Mutation of a minibinder against a Trichoderma concanavalin A-like lectin/glucanase

The binder covers a patch of β-strands and their flanking loops on the target, a concanavalin A-like lectin/glucanase from Trichoderma. The patch offers exposed backbone for strand pairing, along with aliphatic, aromatic and a few charged side chains. All structures and outcomes here are computed from models of the complex, and none is measured.

Target sequence, possibly one domain of the protein: MDQSHAHQGLSHHNRSQEQPHHLQDSYSSSWSGAVIHSPPEGETFNSVSASFVIPKPSIPAGSPNEKFYTVAAWVGIDGASASNVILQTGVDMTIAGDVVKATVSATSSTSGFAIIENVSTGKLVSKYLTSTSALAQRNAEWIVENYMIGPRTSMHFTPLANWSSIVFTDTKASTHKSWLDASNATIMNMAQNKTVMNMAQNKTVITKVTIDSSSVTDTYIYPGRASDSTSD

Starting design, a 75-residue minibinder: MERRDPYPPAELAEAVRERLGAVEPLGVATLLDDDDNIIRYVFFKRDGRFYVVEFRAGDDPDDVTEDDIEELSVQ

Structure prediction before any mutation:
């Protein structure tokens, strides 16, 4: 069960090496991408946006026959480490090839907009949203997600599509005074428990996320399972 | 917490398609509040017009009707 949120529950094993100024990667069972955990001191995030090309997803090799293989890409405010209230918008990856710009804006702690623009066609839709609970407006994130579904006592992941690679470009998180891009965000990689030799519980890393300037590249890297199909 | 709702966006979009006809899904927005009240908005296009439908926790997506959708202005 991830997070109680996406949080860095990993111990540090090899601290003798001098590192560049990069933050240590974090891990989540359902999220991958980039997260800014706090805005500048005394400020709150009121907008998060990015553009991306929707890749064509595929079914991973050796996968069972399921009705849906899904994966979502979205931008959001909160949910990573602050508040369970989340404002997010994006797409399930079903419209391959189009350029989409996704934006969330908080107009108050309980109200905001979700905006989806298909940049390729110039069409834009938006929806004003309200909630009964308040956003903390402290996290900003650009995420690829494997959804969990089911009753709270028996949640399970949906079958995860292989999205190959997605690049969030023009990442921007704004406050009333300033803005940031993802250049100093925490990298979050998706890692899920897989049965490997049954000796120690090993997380299997599903993604490789890199940040270059204001761009976040999120790549599906899972090569398959040792118990995969014999239909090679 | 990354858990959002009992119905993933693809299943909501499929229910919209089955109940409301030939629709093109465009995207999803989610507002998850502290009381586990998930509000999911499915954006879609039909016949050149743009719409949104709201699903709350406990809604049966198979019950969606024409009265549940809101037409959106395109800018």
């Amino acid at each position: 069960m991830d997070q109680s949120h996406a949080h860095q529950g990993l111990s540090h094993h090899n601290r003798s090496q001098e590192q560049p100024h990069h933050l240590q990667d974090s891990y989540s069972s359902s999220w991958s991408g980039a997260v800014i955990h706090s805005p500048p001191e005394g400020e709150t995030f009121n907008s998060v946006s990015a553009s991306f090309v929707i890749p064509k997803p595929s079914i991973p090799a050796g996968s069972p026959n399921e009705k849906f293989y899904t994966v979502a890409a979205w931008v959001g405010i909160d949910g990573a480490s602050a508040s369970n209230v989340i404002l997010q918008t994006g797409v399930d990856m079903t419209i391959a090839g189009d350029v989409v710009k996704a934006t969330v804006s908080a107009t108050s702690s309980t109200s905001g907009f979700a905006i989806i623009e298909n940049v390729s066609t110039g069409k834009l839709v938006s929806k004003y949203l309200t909630s009964t609970s308040a956003l903390a407006q402290r996290n900003a994130e650009w995420i690829v997600e494997n959804y969990m579904i089911g009753p709270r006592t028996s949640m399970h992941f949906t079958p995860l599509a292989n999205w190959s690679s997605i690049v969030f470009t023009d990442t921007k998180a704004s406050t009333h005074k300033s803005w940031l891009d993802a250049s100093n965000a925490t990298i979050m990689n998706m890692a899920q428990n897989k049965t490997v030799m049954n000796m120690a519980q090993n997380k299997t890393v599903i993604t490789k996320v890199t940040i270059d300037s204001s761009s976040v590249t999120d790549t599906y890297i899972y090569p398959g399972r040792a118990s995969d199909s014999t239909s090679d | 917490m990354e858990r959002r709702d009992p119905y993933p966006p693809a299943e909501l979009a499929e229910a919209v398609r089955e109940r409301l006809g030939a629709v093109e899904p465009l995207g999803v927005a989610t507002l998850l509040d502290d009381d586990d009240n998930i509000i999911r908005y499915v954006f879609f296009k039909r016949d050149g017009r743009f719409y949104v439908v709201e699903f709350r926790a406990g809604d049966d997506p198979d019950d969606v009707t024409e009265d549940d959708i809101e037409e959106l202005s395109v800018q």

At the start, the binder's first strand pairs through V28, T30 and L32 with target G90, Q88 and I86. Binder Y41, F43, F50, V52, E70 and L72 cover the target strand from K123 to L129. The binder's first helix and the loop before it meet target F68, D92 and Y147. Each round mutates the incumbent, the best design so far, and is compared with it. Mutations always refer to binder residues.

Round 1. L72→H sharply reduces predicted binding. In the incumbent, this leucine in the binder's C-terminal loop rests against target V125. The variant cannot be placed on the target with confidence, so there are no new contacts to read. A polar imidazole is plausibly a poor substitute for an aliphatic side chain beside valine, though that is only an inference. The starting design remains the incumbent.

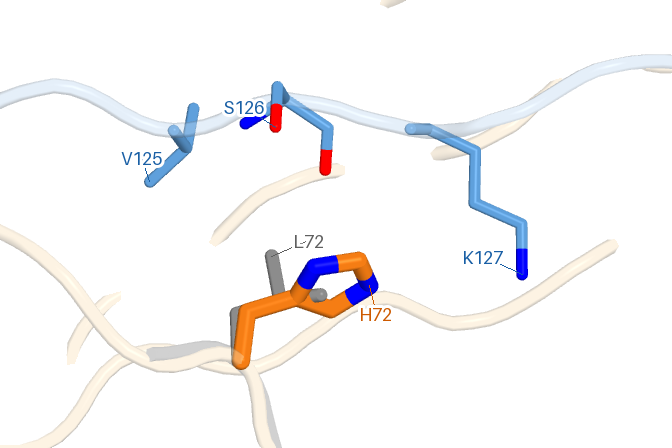
L72→H is shown near target V125, S126 and K127, with the old side chain in gray, the new one in orange and target residues in blue. Throughout, dashed lines are the polar contacts of just the one model drawn; the description keeps to bonds found in a majority of the models.

Round 2. With P9→V + L72→V, the modelled interface deteriorates. P9, in the first helix, lies against target D92 and Y147, whereas valine reaches only D92, and neighboring binder P8 also loses Y147. The shorter V72 still meets target V125. New contacts from binder F43, V74 and Q75 to target S126, K123 and L124, respectively, do not rescue the variant. Loss of packing around the tyrosine ring is a reasonable suspect, but the mutations cannot be separated. Neither is kept.

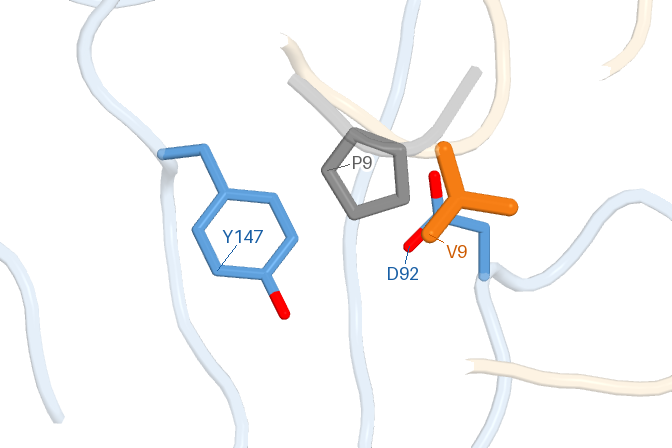
P9→V is shown with target D92 and Y147.

Round 3. P9→V + R40→Q is predicted to impair binding. V9 again holds target D92 and lets go of Y147. R40, on the second strand, only grazes that tyrosine, and glutamine has no stable contact with the target. The shared result with round 2 suggests that proline's compact ring suits this spot, although P9→V is not tested alone. The incumbent stands.

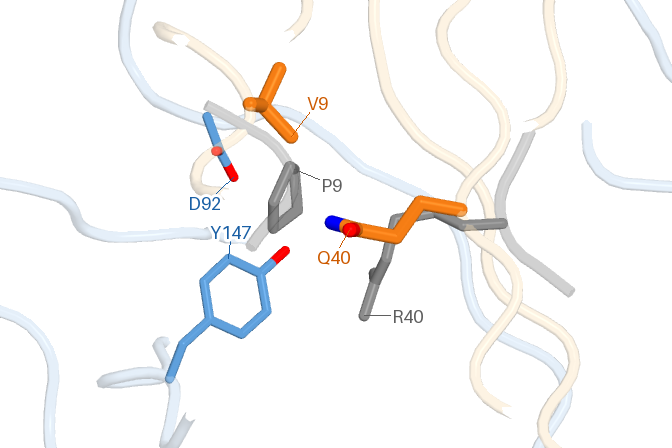
P9→V + R40→Q is shown with target D92 and Y147.

Round 4. Predicted binding is stronger with P8→T + F50→Y. In the loop before the helix, T8 retains the proline's contacts with target Y147 and T158 but gives up I149. On the third strand, Y50 sits against target K123 and V125 just as phenylalanine does. Elsewhere, binder D5 forms a backbone hydrogen bond with target G150, and binder Q75 meets target L124. Removing proline's constraint may let the loop settle into that hydrogen bond, but neither mutation can be credited alone. Both enter the new incumbent.

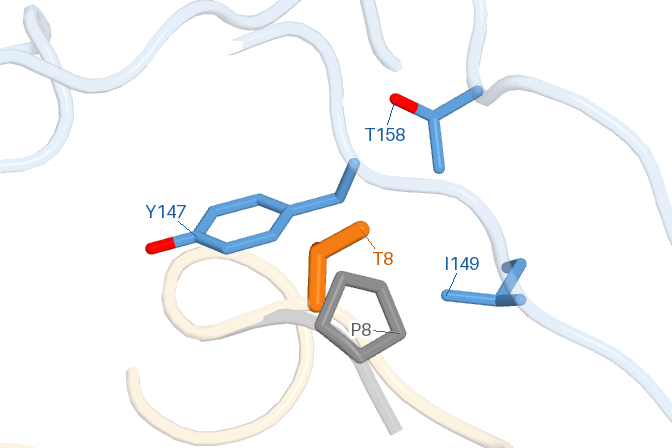
P8→T is shown with target Y147, I149 and T158.

Round 5. T8→V + G27→H + A29→V leaves predicted binding much weaker, and the model finds no reliable placement for the binder. In the incumbent, T8 contacts target Y147 and T158. On the first strand, G27 brushes target G90 and V91, while A29 lightly touches Q88, T89 and A114. These small residues flank V28, which pairs with the target's backbone, so added bulk could push the strands apart. The loss of the hydroxyl at position 8 may also contribute. All three mutations are discarded.

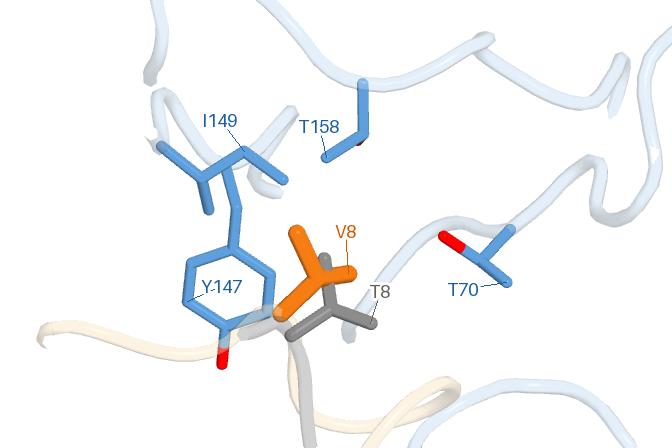
T8→V is shown with target T70, Y147, I149 and T158, with the variant superimposed on the earlier design's pose.

Round 6. After S73→E, predicted binding is essentially unchanged. The serine, in the C-terminal loop, has no lasting contact with the target, and glutamate only skims target L124. The added charge finds no evident partner, as expected at the rim of an interface. The incumbent keeps S73.

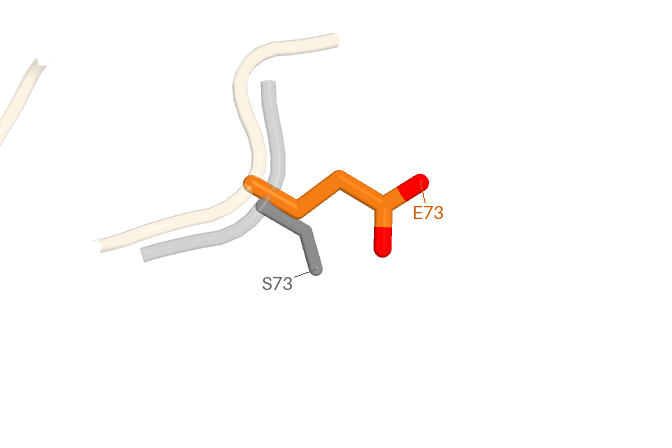
S73→E is shown, with no target residue near enough to be drawn.

Round 7. E2→Q + E70→S reduces predicted binding. E2, in the N-terminal loop, loosely approaches target R152, and glutamine loses that contact. E70, in the C-terminal loop, forms a salt bridge with target K127 that serine cannot replace. Binder Q75 also leaves target L124, while binder L31 gains contact with target L129. Each mutation removes a negative charge near a positive one, which likely explains the decline, though their shares are unknown. The pair is dropped.

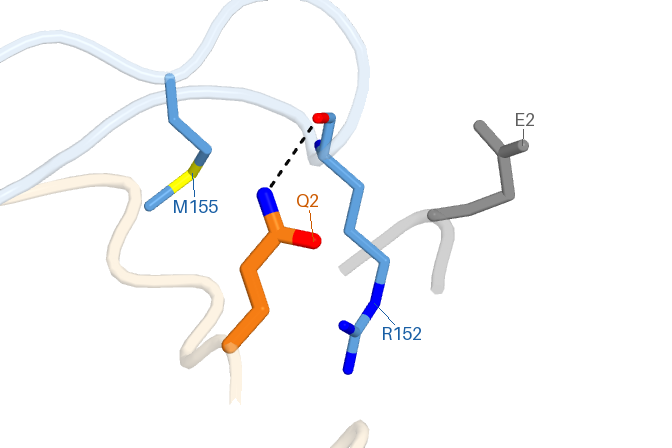
E2→Q is shown with target R152 and M155, with the old binder superimposed on the new pose.

Round 8. E2→D is predicted to improve binding. Aspartate keeps the negative charge on a side chain one methylene shorter, and like glutamate it makes only glancing contact with target R152. The contacts therefore do not explain the gain. A shorter, less mobile side chain might position the charge better, but this is conjecture. D2 is carried forward.

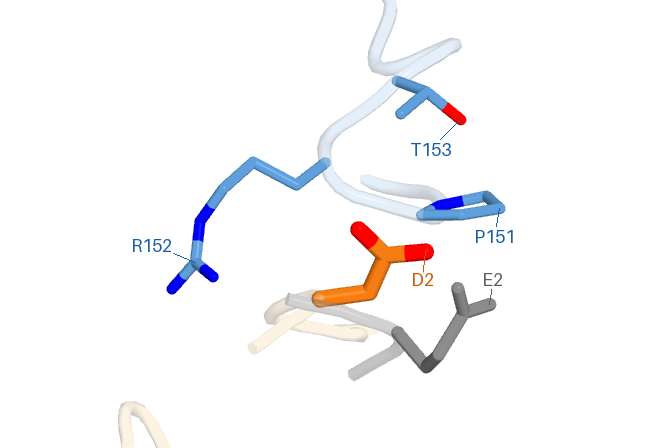
E2→D is shown with target P151, R152 and T153.

Round 9. E14→D + Q75→M leaves the modelled interface about as good as before. In the helix, the shorter D14 still leans on target F68. At the C-terminus, methionine keeps the glutamine's side-by-side contact with target L124, but the backbone hydrogen bond to that residue disappears. Both positions appear tolerant, unless their effects cancel. Neither mutation is adopted.

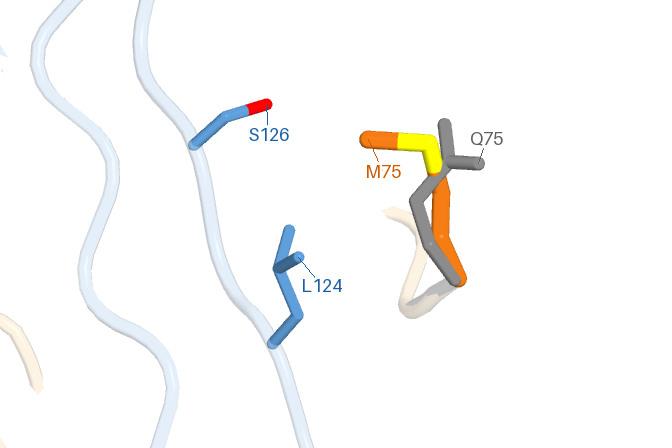
Q75→M is shown with target L124 and S126.

Round 10. Predicted binding is weaker with D2→R. The light contact with target R152 is gone, and arginine finds no consistent partner. The variant gains a hydrogen bond from binder D33 to target S133 and a contact from binder F43 to target S126, but these do not compensate. Together with rounds 7 and 8, this suggests that position 2 prefers a negative charge near R152, where a positive one would be repelled. D2 stays.

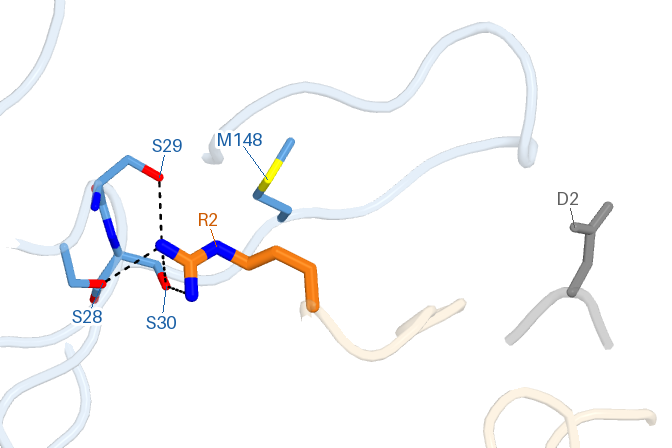
D2→R is shown with target S28, S29, S30 and M148, with the old binder superimposed on the new pose.

Round 11. The modelled interface improves with R4→Y + D36→G + I39→T. In the N-terminal loop, R4 contacts target P151, and tyrosine extends this to G150. An aromatic ring suits the flat surface of a glycine–proline turn, and the swap also removes a positive charge near target R152. On the second strand, G36 gives up the aspartate's salt bridge to R152, while position 39 makes no steady contact as either residue. In the resulting model, binder D2 forms a salt bridge with R152. Y4 is an appealing explanation but is not isolated, and all three mutations join the incumbent.

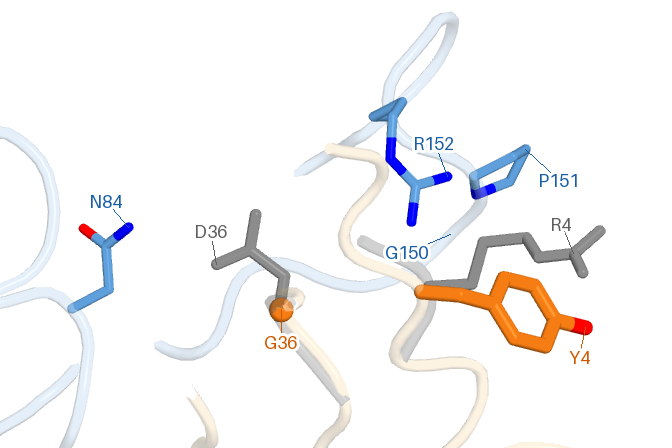
R4→Y + D36→G is shown with target N84, G150, P151 and R152.

Round 12. A10→G + Y50→S has little effect on predicted binding. G10 preserves the helix's hydrogen bond to target D92, which comes from the backbone and needs no side chain. S50 loses target K123 and scarcely reaches V125. Binder P9 also loses target D92, and at target R152 the D2 salt bridge gives way to packing by Y4. The ring at position 50 thus seems dispensable in this background. The incumbent is retained.

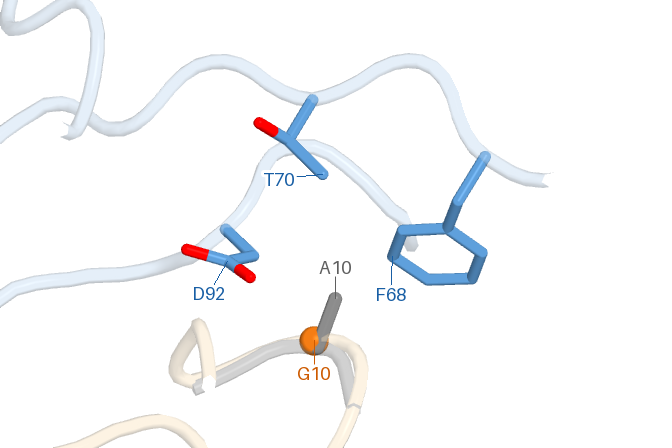
A10→G is shown with target F68, T70 and D92.

Round 13. With E11→R + L26→P, predicted binding is reduced. R11, in the helix, lies against target F68 as glutamate does. L26, on the first strand, lightly touches target V91, I116 and V125, and proline withdraws from them. Binder P25 gains target I95, and binder Q75 gains a backbone hydrogen bond to target L124. However, both the D2–R152 salt bridge and the D5–G150 hydrogen bond are lost. Proline may distort the strand, or the charge reversal may disturb the N-terminal loop. Both mutations are set aside.

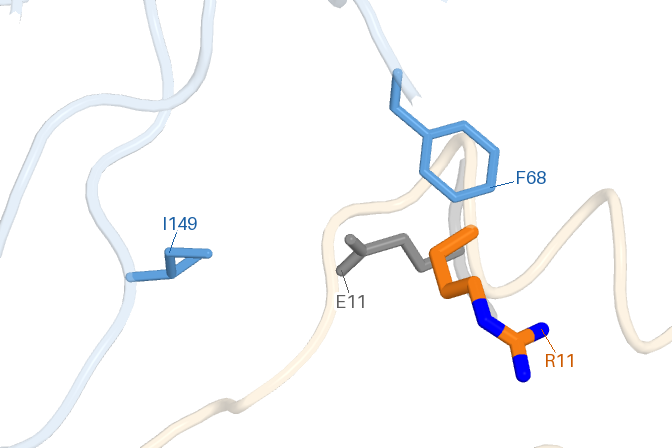
E11→R is shown with target F68 and I149.

Round 14. R3→K leaves predicted binding about the same. In the N-terminal loop, arginine skirts target R152 and M155, while lysine rests more firmly against M155. As in round 12, Y4 moves against R152 and the D2 salt bridge is lost. These may be comparable ways of engaging the target's arginine. R3 remains.

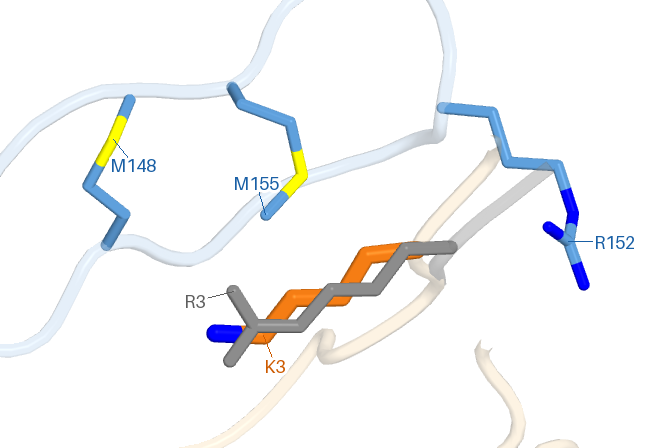
R3→K is shown with target M148, R152 and M155.

Round 15. Predicted binding is effectively unchanged by R3→L + P6→V + D34→E. L3 loses the faint contacts with target R152 and M155. V6 still brushes target I149 but no longer G150, and binder Y4 gains R152. In the loop after the first strand, E34 trades packing with target V85 for packing with S133 and preserves the backbone hydrogen bond to that serine. The changes seem to affect only peripheral contacts, and none is carried forward.

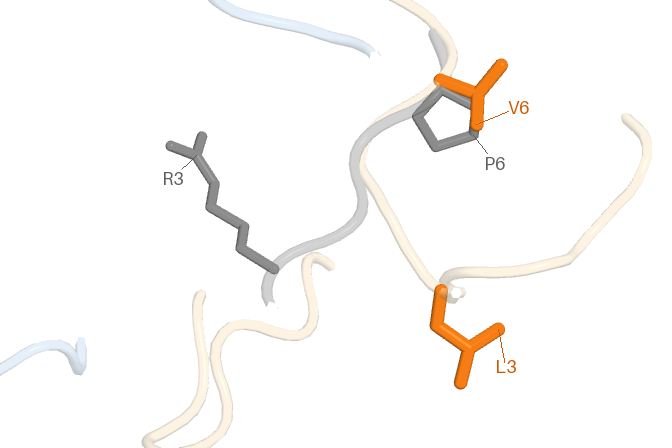
R3→L + P6→V is shown with the old binder superimposed on the new pose and no target residue near enough to be drawn.

Round 16. The modelled interface deteriorates severely with A29→S + T30→N + D34→I. On the first strand, S29 replaces alanine's light contacts with a hydrogen bond and closer packing to target T89, while binder V28 loses its backbone bond to that residue. N30 still pairs with target Q88. I34 leaves target V85 and S133 and bonds to the backbone of N84 instead. Binder L31 gains target S111, T130 and L135, and the D2–R152 salt bridge breaks. The pattern suggests a shifted strand and loop whose new contacts fail to replace the old, with no single mutation identifiable as the cause. The incumbent stands.

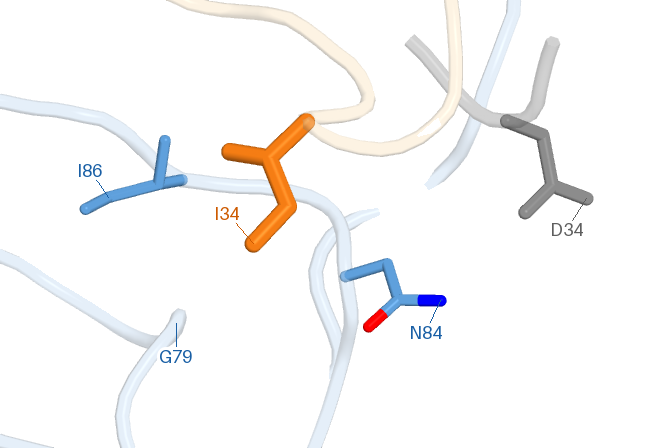
D34→I is shown with target G79, N84 and I86, with the old binder superimposed on the new pose.

The best design overall is the round 11 variant, carrying E2→D + R4→Y + P8→T + D36→G + I39→T + F50→Y. Its modelled interface is confident, and its predicted binding is much stronger than the starting design's.

Final design: MDRYDPYTPAELAEAVRERLGAVEPLGVATLLDDDGNITRYVFFKRDGRYYVVEFRAGDDPDDVTEDDIEELSVQ

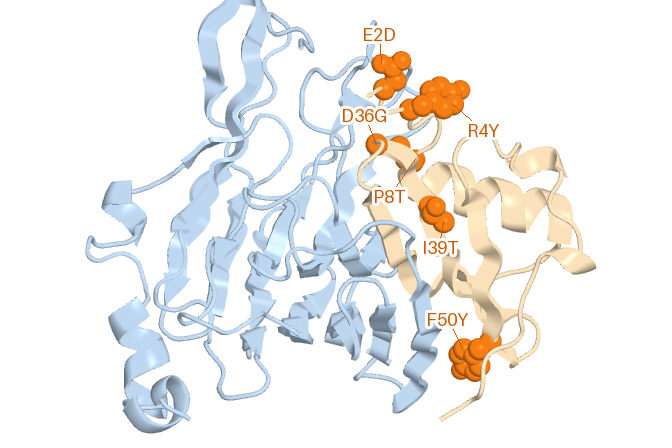
The whole final complex is shown with the target in pale blue, the binder in pale orange and the side chains that differ from the start as orange spheres.

Against this target, the predictions favor a binder strand that pairs through positions 28, 30 and 32 with target G90, Q88 and I86, followed by a backbone bond from position 34 to target S133. They favor keeping binder G27 and A29 small and avoiding proline at 26, although this evidence comes from combined mutations. Binder L31, Y41, F43, V52 and L72 provide hydrophobic and aromatic cover along target V125 to L129. Leucine at 72 is strongly preferred to histidine, and an acid at 70 complements target K127.

On the other side of the site, the predictions favor binder P9 against target Y147, with the backbone of residue 10 bonded to target D92. The best N-terminal loop combines T8, a backbone bond from D5 to target G150, an aromatic ring at 4 over target G150 and P151, and aspartate at 2 near target R152. Binder positions 3, 6, 14, 50, 73 and 75 appear tolerant of the changes tried. The changes to avoid are a positive charge at 2, joint removal of the acids at 2 and 70, histidine at 72, and combinations that crowd or shift the paired strand.